Interviewer: The target is a DUF402 domain-containing protein from Streptosporangiaceae, with the sequence: MSRGEVAGGVRYFRRGWDEDRGDEYAHWGTCTFYLALDPEGYAHVQVEAYAGGTVIAYDADHDEDEYGGLTYDQLDLDEFAPYEIGEREFHEALSRLRPMNRRVHEAPD

The starting nanobody is: DVQLVESGGGLVQAGGSLRLSCAASGFTLSNYYMYWGRQAPGKGREWVSGITRRRGNTAYASSVKGRFTISRDNAKNTLYLQMNNLKPEDTALYYCAKHSLGFRGGLSYWGQGTQVTVSS

Designer: All the structures and binding effects discussed here are computed predictions, not measurements.

Interviewer: Could A59Y, in CDR2, give the binder a tighter hold on the target?

Designer: No, the predicted hold is looser. The alanine only grazes the target's E24, and with tyrosine there is no reliable model of the complex. The ring may be too bulky, but no contacts are available to confirm that. The starting design remains our template, the best design so far.

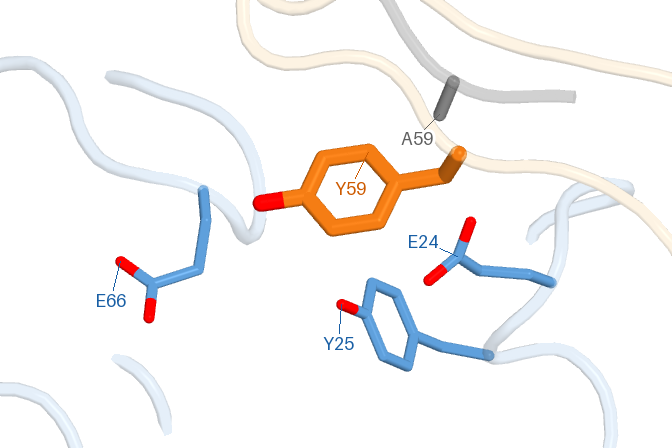
Binder mutation A59Y near target E24, Y25 and E66, with the old side chain gray, the new one orange and target residues blue. Here and below, any dashes link polar atoms that lie close in one sampled model; the discussion ignores those that don't recur across predictions.

Interviewer: If the binder carried G106L in CDR3, would its binding get stronger?

Designer: No, modelled binding stays about the same. The glycine brushes target W17, whereas leucine rests against target F80. Binder R53 and R54 gain backbone hydrogen bonds to target E64, but framework residue W47 loses its packing against target G22. These changes may offset each other, and the template is unchanged.

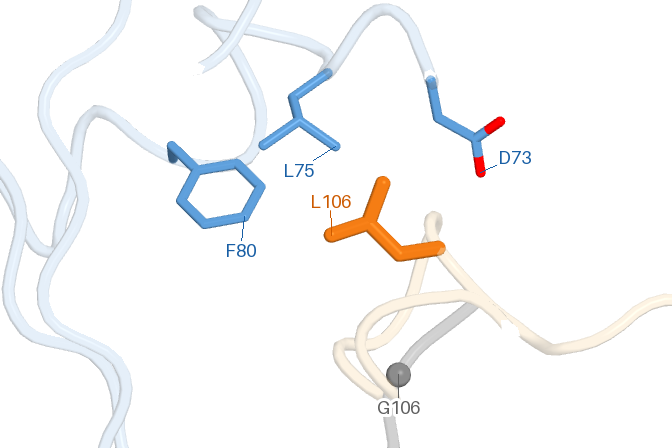
G106L with target D73, L75 and F80, the old binder superimposed on the new pose.

Interviewer: Explain how G102T, also in CDR3, changes binding.

Designer: It erodes predicted binding. The glycine has no stable target contact, yet the threonine variant cannot be placed with confidence. Perhaps the loop needs glycine's small size or backbone freedom, so glycine stays.

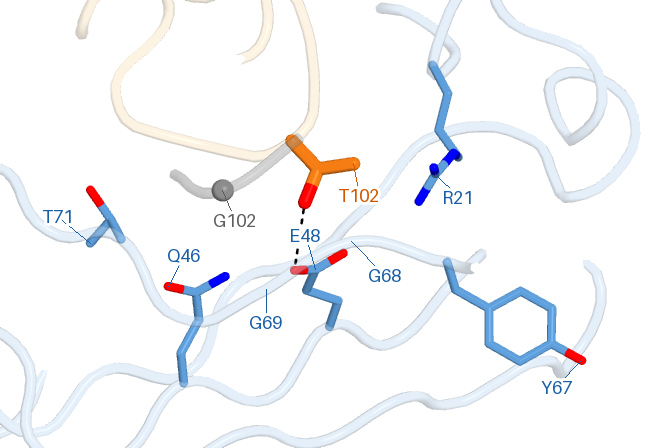
G102T with target residues including R21, Q46, E48 and T71.

Interviewer: Could R53Y in CDR2 tighten the hold?

Designer: No, the computed hold is similar. Arginine hydrogen-bonds to the backbone of target D63 and L70, lies against E64, G69 and Y72, and forms a salt bridge with E64. Tyrosine keeps all but the salt bridge, adding a backbone hydrogen bond to E64 and packing against target G68 as the binder shifts. Positive charge therefore seems dispensable here, but the mutation is not adopted.

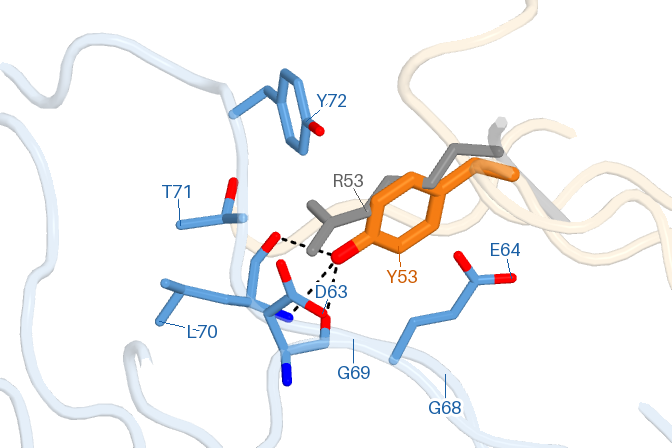
R53Y among target D63, E64, G68, G69, L70 and Y72.

Interviewer: Would binding get stronger with Y33G/R55H/L107N, one mutation in each CDR?

Designer: No, it is expected to weaken. Binder Y33 and R55 only skim target D23 and E64 respectively, and binder L107 has no steady partner. The variant yields no trustworthy pose, so contacts cannot explain the loss or single out a mutation. None is kept.

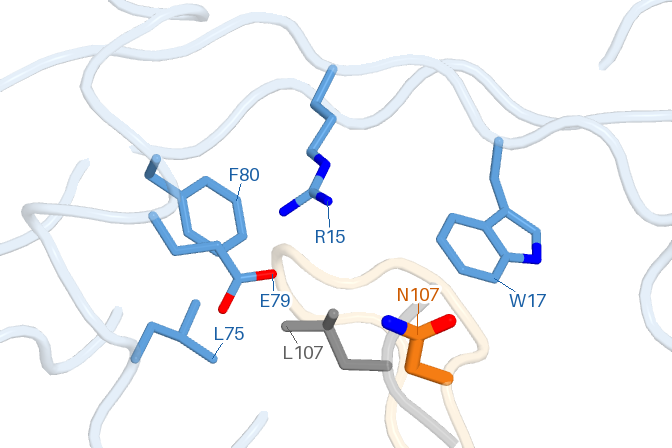
L107N near target W17, L75 and F80, the variant superimposed on the earlier design's pose.

Interviewer: How does H99R, in CDR3, change binding?

Designer: It boosts predicted binding, and this variant becomes the template. Histidine hardly reaches target R21. Arginine packs against it despite their like charges, forms a salt bridge with target E48 and hydrogen-bonds to target Y50. Nearby, binder L101 gains packing against target W17 and a backbone hydrogen bond to D73, while binder L107 gains one to target E19. The longer side chain plausibly helps seat the whole loop.

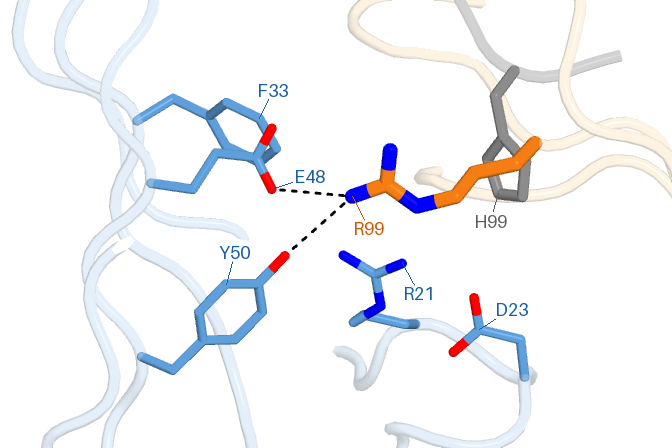
H99R with target R21, D23, E48 and Y50.

Interviewer: Could N57Y in CDR2 give this new template a tighter hold?

Designer: No, the modelled hold loosens. Asparagine makes no lasting contact, and tyrosine merely brushes target D65 and E66. Some contacts appear elsewhere, including binder T52 against target E66, while binder R99 trades target E48 and Y50 for the backbone of R21. Whether that trade causes the loss is unclear. The template keeps N57.

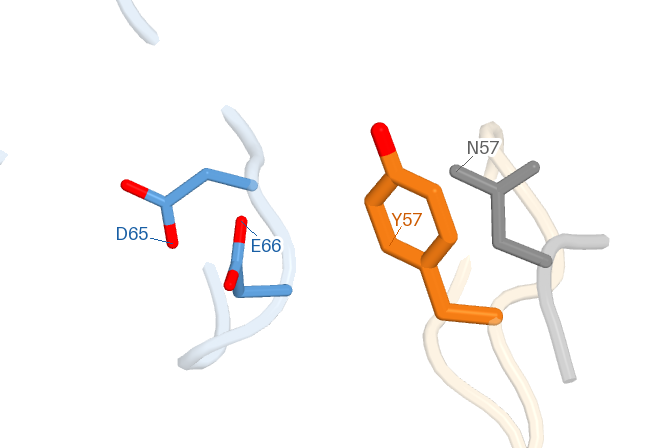
N57Y beside target D65 and E66.

Interviewer: If the binder carried Y33H/R53L/R55N, across CDR1 and CDR2, would it bind more strongly?

Designer: No, it is predicted to bind more weakly. Position 33 moves from target D23 to G68, and N55 gains hydrogen bonds to target E64. Leucine at 53, which has no polar group on its side chain, retains only the packing against E64. In CDR3, L101 and L107 both lose target W17. The blame cannot be divided among the mutations, and all are dropped.

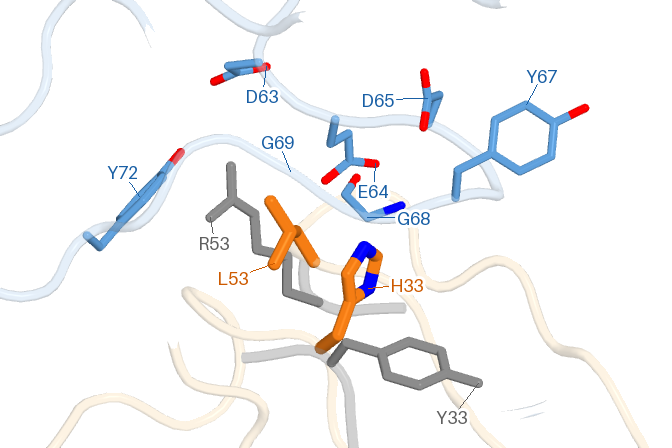
R53L and Y33H with target residues including D63, E64, G68 and Y72.

Interviewer: Back in CDR3, what does R99Q do to binding?

Designer: It erodes it in the prediction. Glutamine holds none of arginine's contacts with target R21, E48 and Y50. The binder shifts, its Y33 and Y35 come off target D23 and G22, and its L101 loses the backbone bond to target D73. Polarity alone apparently cannot replace arginine's reach and charge, so R99 stays.

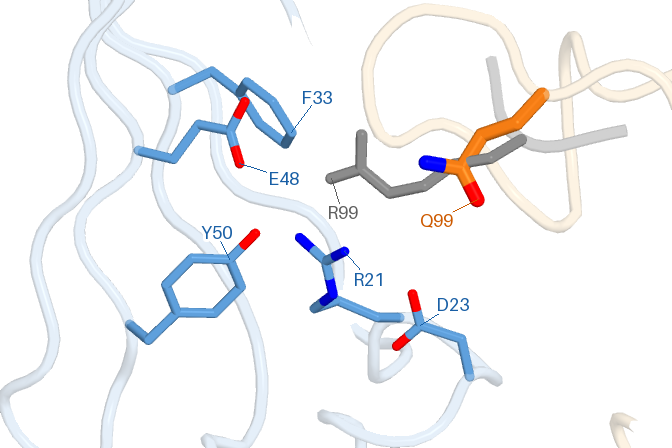
R99Q with target R21, D23, E48 and Y50.

Interviewer: Could S108R, late in CDR3, make the hold tighter?

Designer: No, the computed hold is looser. Serine hydrogen-bonds to the backbone of target R21. Arginine instead forms salt bridges with target E19 and D20 and packs against R21 and G22. That looks like a gain, so the contacts do not explain the result, though exposed salt bridges often barely repay the cost of displacing water. The mutation is set aside.

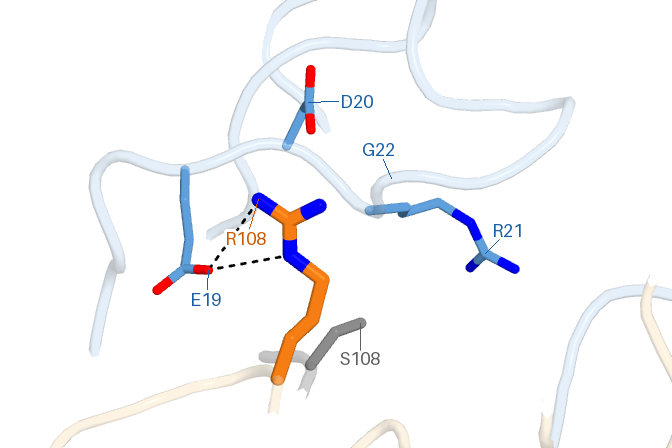
S108R beside target E19, D20, R21 and G22.

Interviewer: With R54G in CDR2, would binding get stronger?

Designer: No, predicted binding weakens. Arginine forms salt bridges with target D63 and E64 and a hydrogen bond to Y72, all of which vanish with glycine. Binder L101 and L107 also lose their backbone bonds to the target. This acidic loop seems to want a positive partner, and the template retains R54.

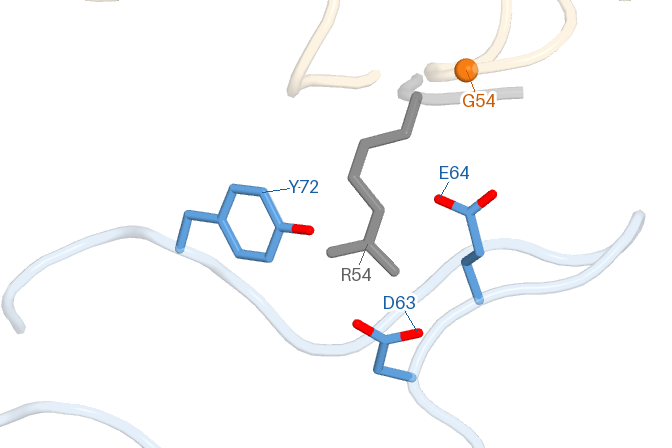
R54G with target D63, E64 and Y72.

Interviewer: Explain briefly how Y35K/S100M/G102K, in CDR1 and CDR3, changes binding.

Designer: It erodes modelled binding. Position 35 swaps packing against target G22 for a hydrogen bond to the R21 backbone. Methionine loses serine's hydrogen bond to target D73, and lysine at 102 only grazes target R15, W17 and E79. Between those two, binder L101 loses target L35 and its backbone bond to D73. The loop may be crowded, though no mutation is tested alone here. The template stands.

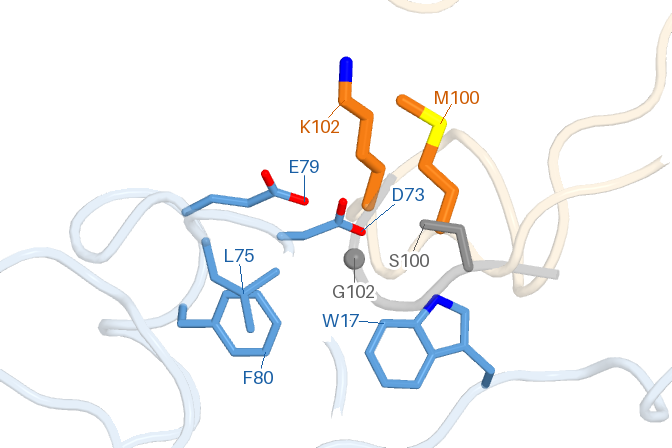
G102K and S100M with target W17, D73, L75, E79 and F80.

Interviewer: Could R53Q/R55L/F103Y, in CDR2 and CDR3, give a tighter hold?

Designer: Yes, the predicted hold is tighter, and all three enter the template. Q53 makes fewer contacts than arginine, but still packs against target E64 and hydrogen-bonds to the G69 backbone. Where R55 only skimmed target E64, L55 lies against E64 and D65 and makes a backbone hydrogen bond to E64. Y103 just reaches target E79, whereas phenylalanine had no steady contact. Binder R99 also switches from target E48 and Y50 to a salt bridge with D23 and a bond to the R21 backbone. The credit belongs to the set.

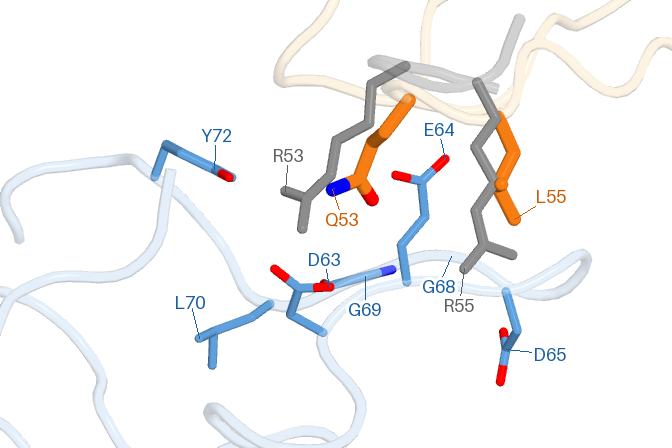
R53Q and R55L with target residues including E64, D65, G69 and Y72.

Interviewer: If the binder now carried R99N in CDR3, would binding strengthen?

Designer: No, it is expected to weaken sharply. Asparagine loses the contacts with target R21 and D23, the pose moves, and binder L101 gives up its backbone bond to target D73. A new salt bridge from binder R104 to target E19 evidently does not compensate. As with glutamine, a shorter neutral side chain seems unable to anchor the loop, so arginine remains.

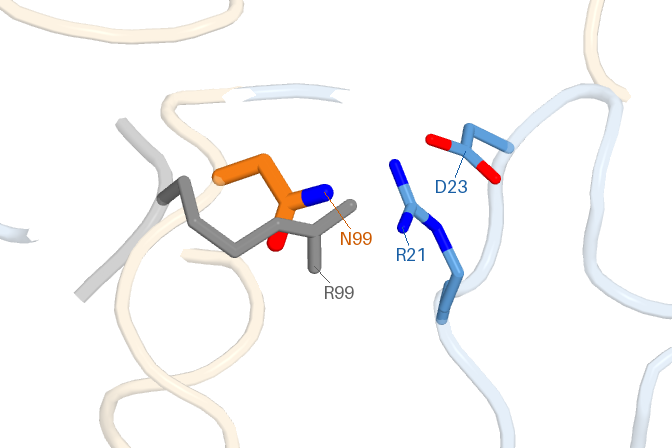
R99N beside target R21 and D23.

Interviewer: How does R54K in CDR2 affect binding?

Designer: It leaves computed binding about as it is. Lysine reproduces the salt bridge with target D63, the backbone hydrogen bond to E64 and the hydrogen bond to Y72. Together with the glycine result, this suggests that either long, positive side chain serves. The template continues with arginine.

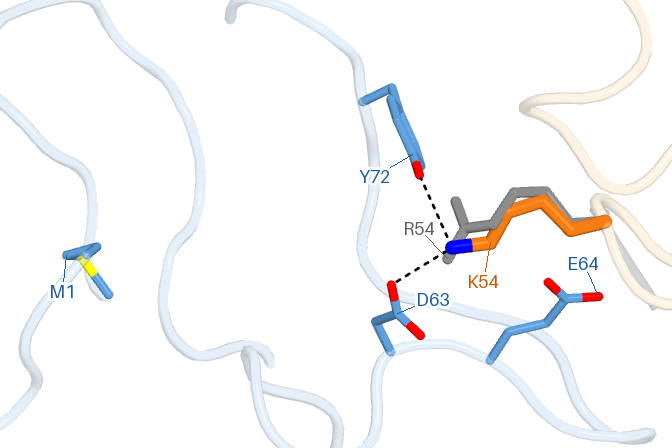
R54K with target D63, E64 and Y72.

Interviewer: Could S108H in CDR3 tighten the binder's hold?

Designer: Yes, the predicted hold is far tighter, making this the new template. By this stage serine has no stable contact. Histidine packs against target E19 and R21 and hydrogen-bonds to the D20 backbone. Since arginine fared worse here on an earlier template, the fit of a compact polar ring probably matters more than charge. The gain comes even though binder K98 loses its salt bridge with target D73.

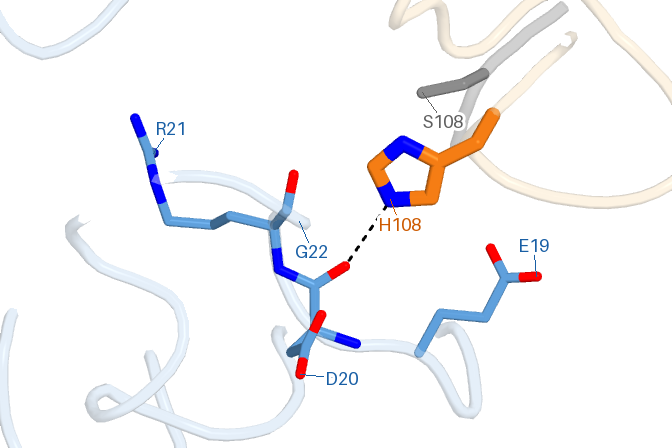
S108H beside target E19, D20, R21 and G22.

Interviewer: Would Y32F/A59G/L101R, spanning all three CDRs, make binding stronger?

Designer: No, modelled binding becomes much weaker. F32 packs against target Y72 and D73 but lacks the hydroxyl that bonded to D73. Position 59 still only grazes target E24. Leucine at 101 lies among target W17, F33, L35, T71 and L75, and arginine loses W17 and L35 while gaining a salt bridge with E48. Putting charge into that largely hydrophobic patch is a plausible cost, though it is not isolated. Nothing is carried forward.

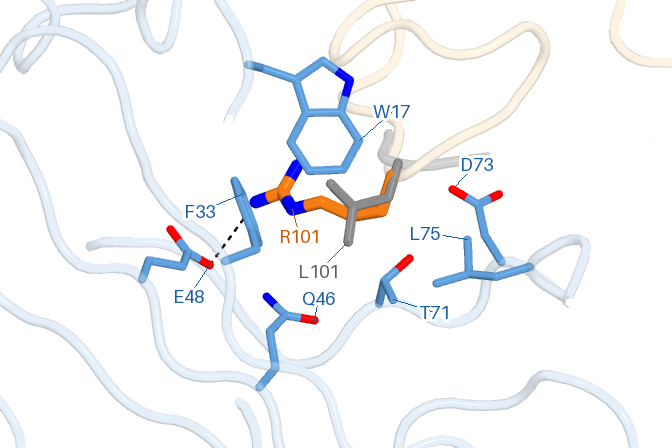
L101R among target W17, F33, E48, T71 and L75.

Interviewer: What does N31F/Y32D/L101N, in CDR1 and CDR3, do to binding?

Designer: It severely erodes predicted binding. F31 rests against target Y72 as asparagine did. D32 replaces tyrosine's hydrogen bond and packing with a negative charge close to target D73. N101 keeps only target F33 and T71. Both charge repulsion and lost hydrophobic packing could contribute, and the template is unchanged.

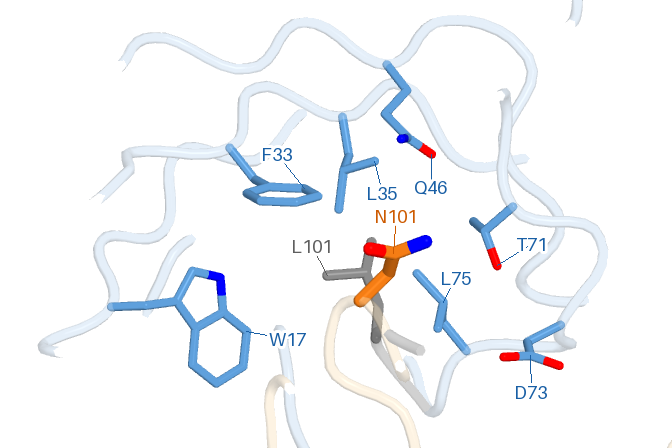
L101N among target W17, F33, L35, T71 and L75.

Interviewer: Could S100H in CDR3 give a tighter hold?

Designer: No, the computed hold is far looser, so serine stays. Both residues make only glancing contact with target D73, and binder K98 even regains its salt bridge there. The contacts do not account for the loss, although a larger side chain might strain the loop.

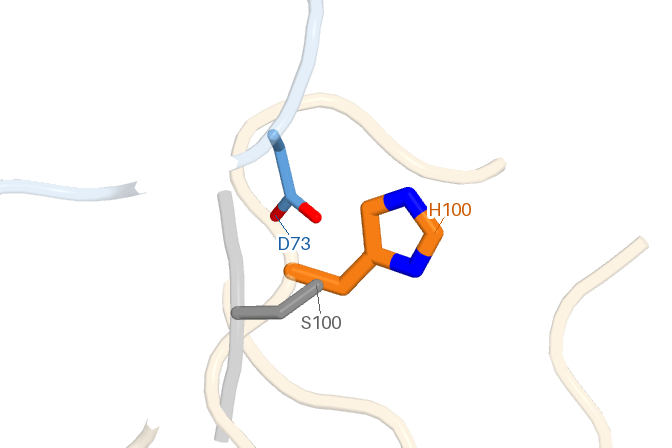
S100H beside target D73.

Interviewer: Which design comes out best overall?

Designer: The one carrying R53Q/R55L/H99R/F103Y/S108H. It is predicted to bind far better than the starting nanobody, with a confidently modelled interface. Its sequence is: DVQLVESGGGLVQAGGSLRLSCAASGFTLSNYYMYWGRQAPGKGREWVSGITQRLGNTAYASSVKGRFTISRDNAKNTLYLQMNNLKPEDTALYYCAKRSLGYRGGLHYWGQGTQVTVSS

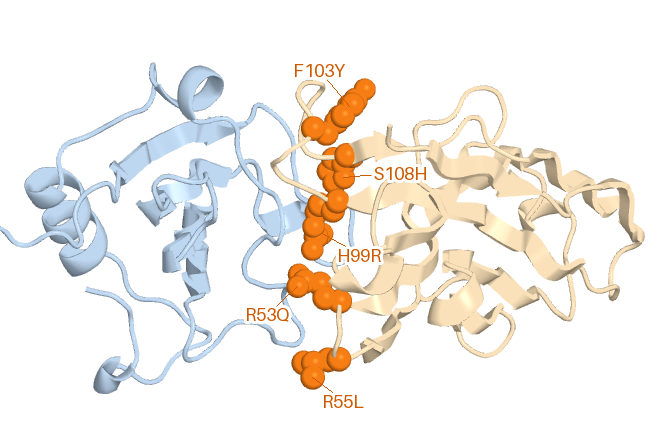
The final complex, with the target pale blue, the binder pale orange and side chains that differ from the start as orange spheres.

Interviewer: So what does this target want from a binder?

Designer: In CDR3, the predictions favor arginine at 99, reaching target R21 and D23, and histidine at 108, against the target loop from E19 to R21. They also favor leucine at 101 in the patch formed by target W17, F33, L35 and L75, although that evidence comes from combined mutations.

In CDR2, they favor arginine or lysine at 54, facing target D63. Binder positions 53 and 55 need no charge: glutamine and leucine, introduced along with Y103, supply packing and backbone hydrogen bonds around target E64. In CDR1, tyrosine at 32 offers a hydrogen bond to target D73.

The predictions argue against enlarging binder S100 or G102, placing tyrosine at 57 or 59, or using neutral amides at 99, and probably against polar residues at 101 or an acid at 32. Although this target surface is acidic, extra salt bridges do not reliably improve predicted binding. The favored side chains are those whose shape and chemistry suit their particular spot.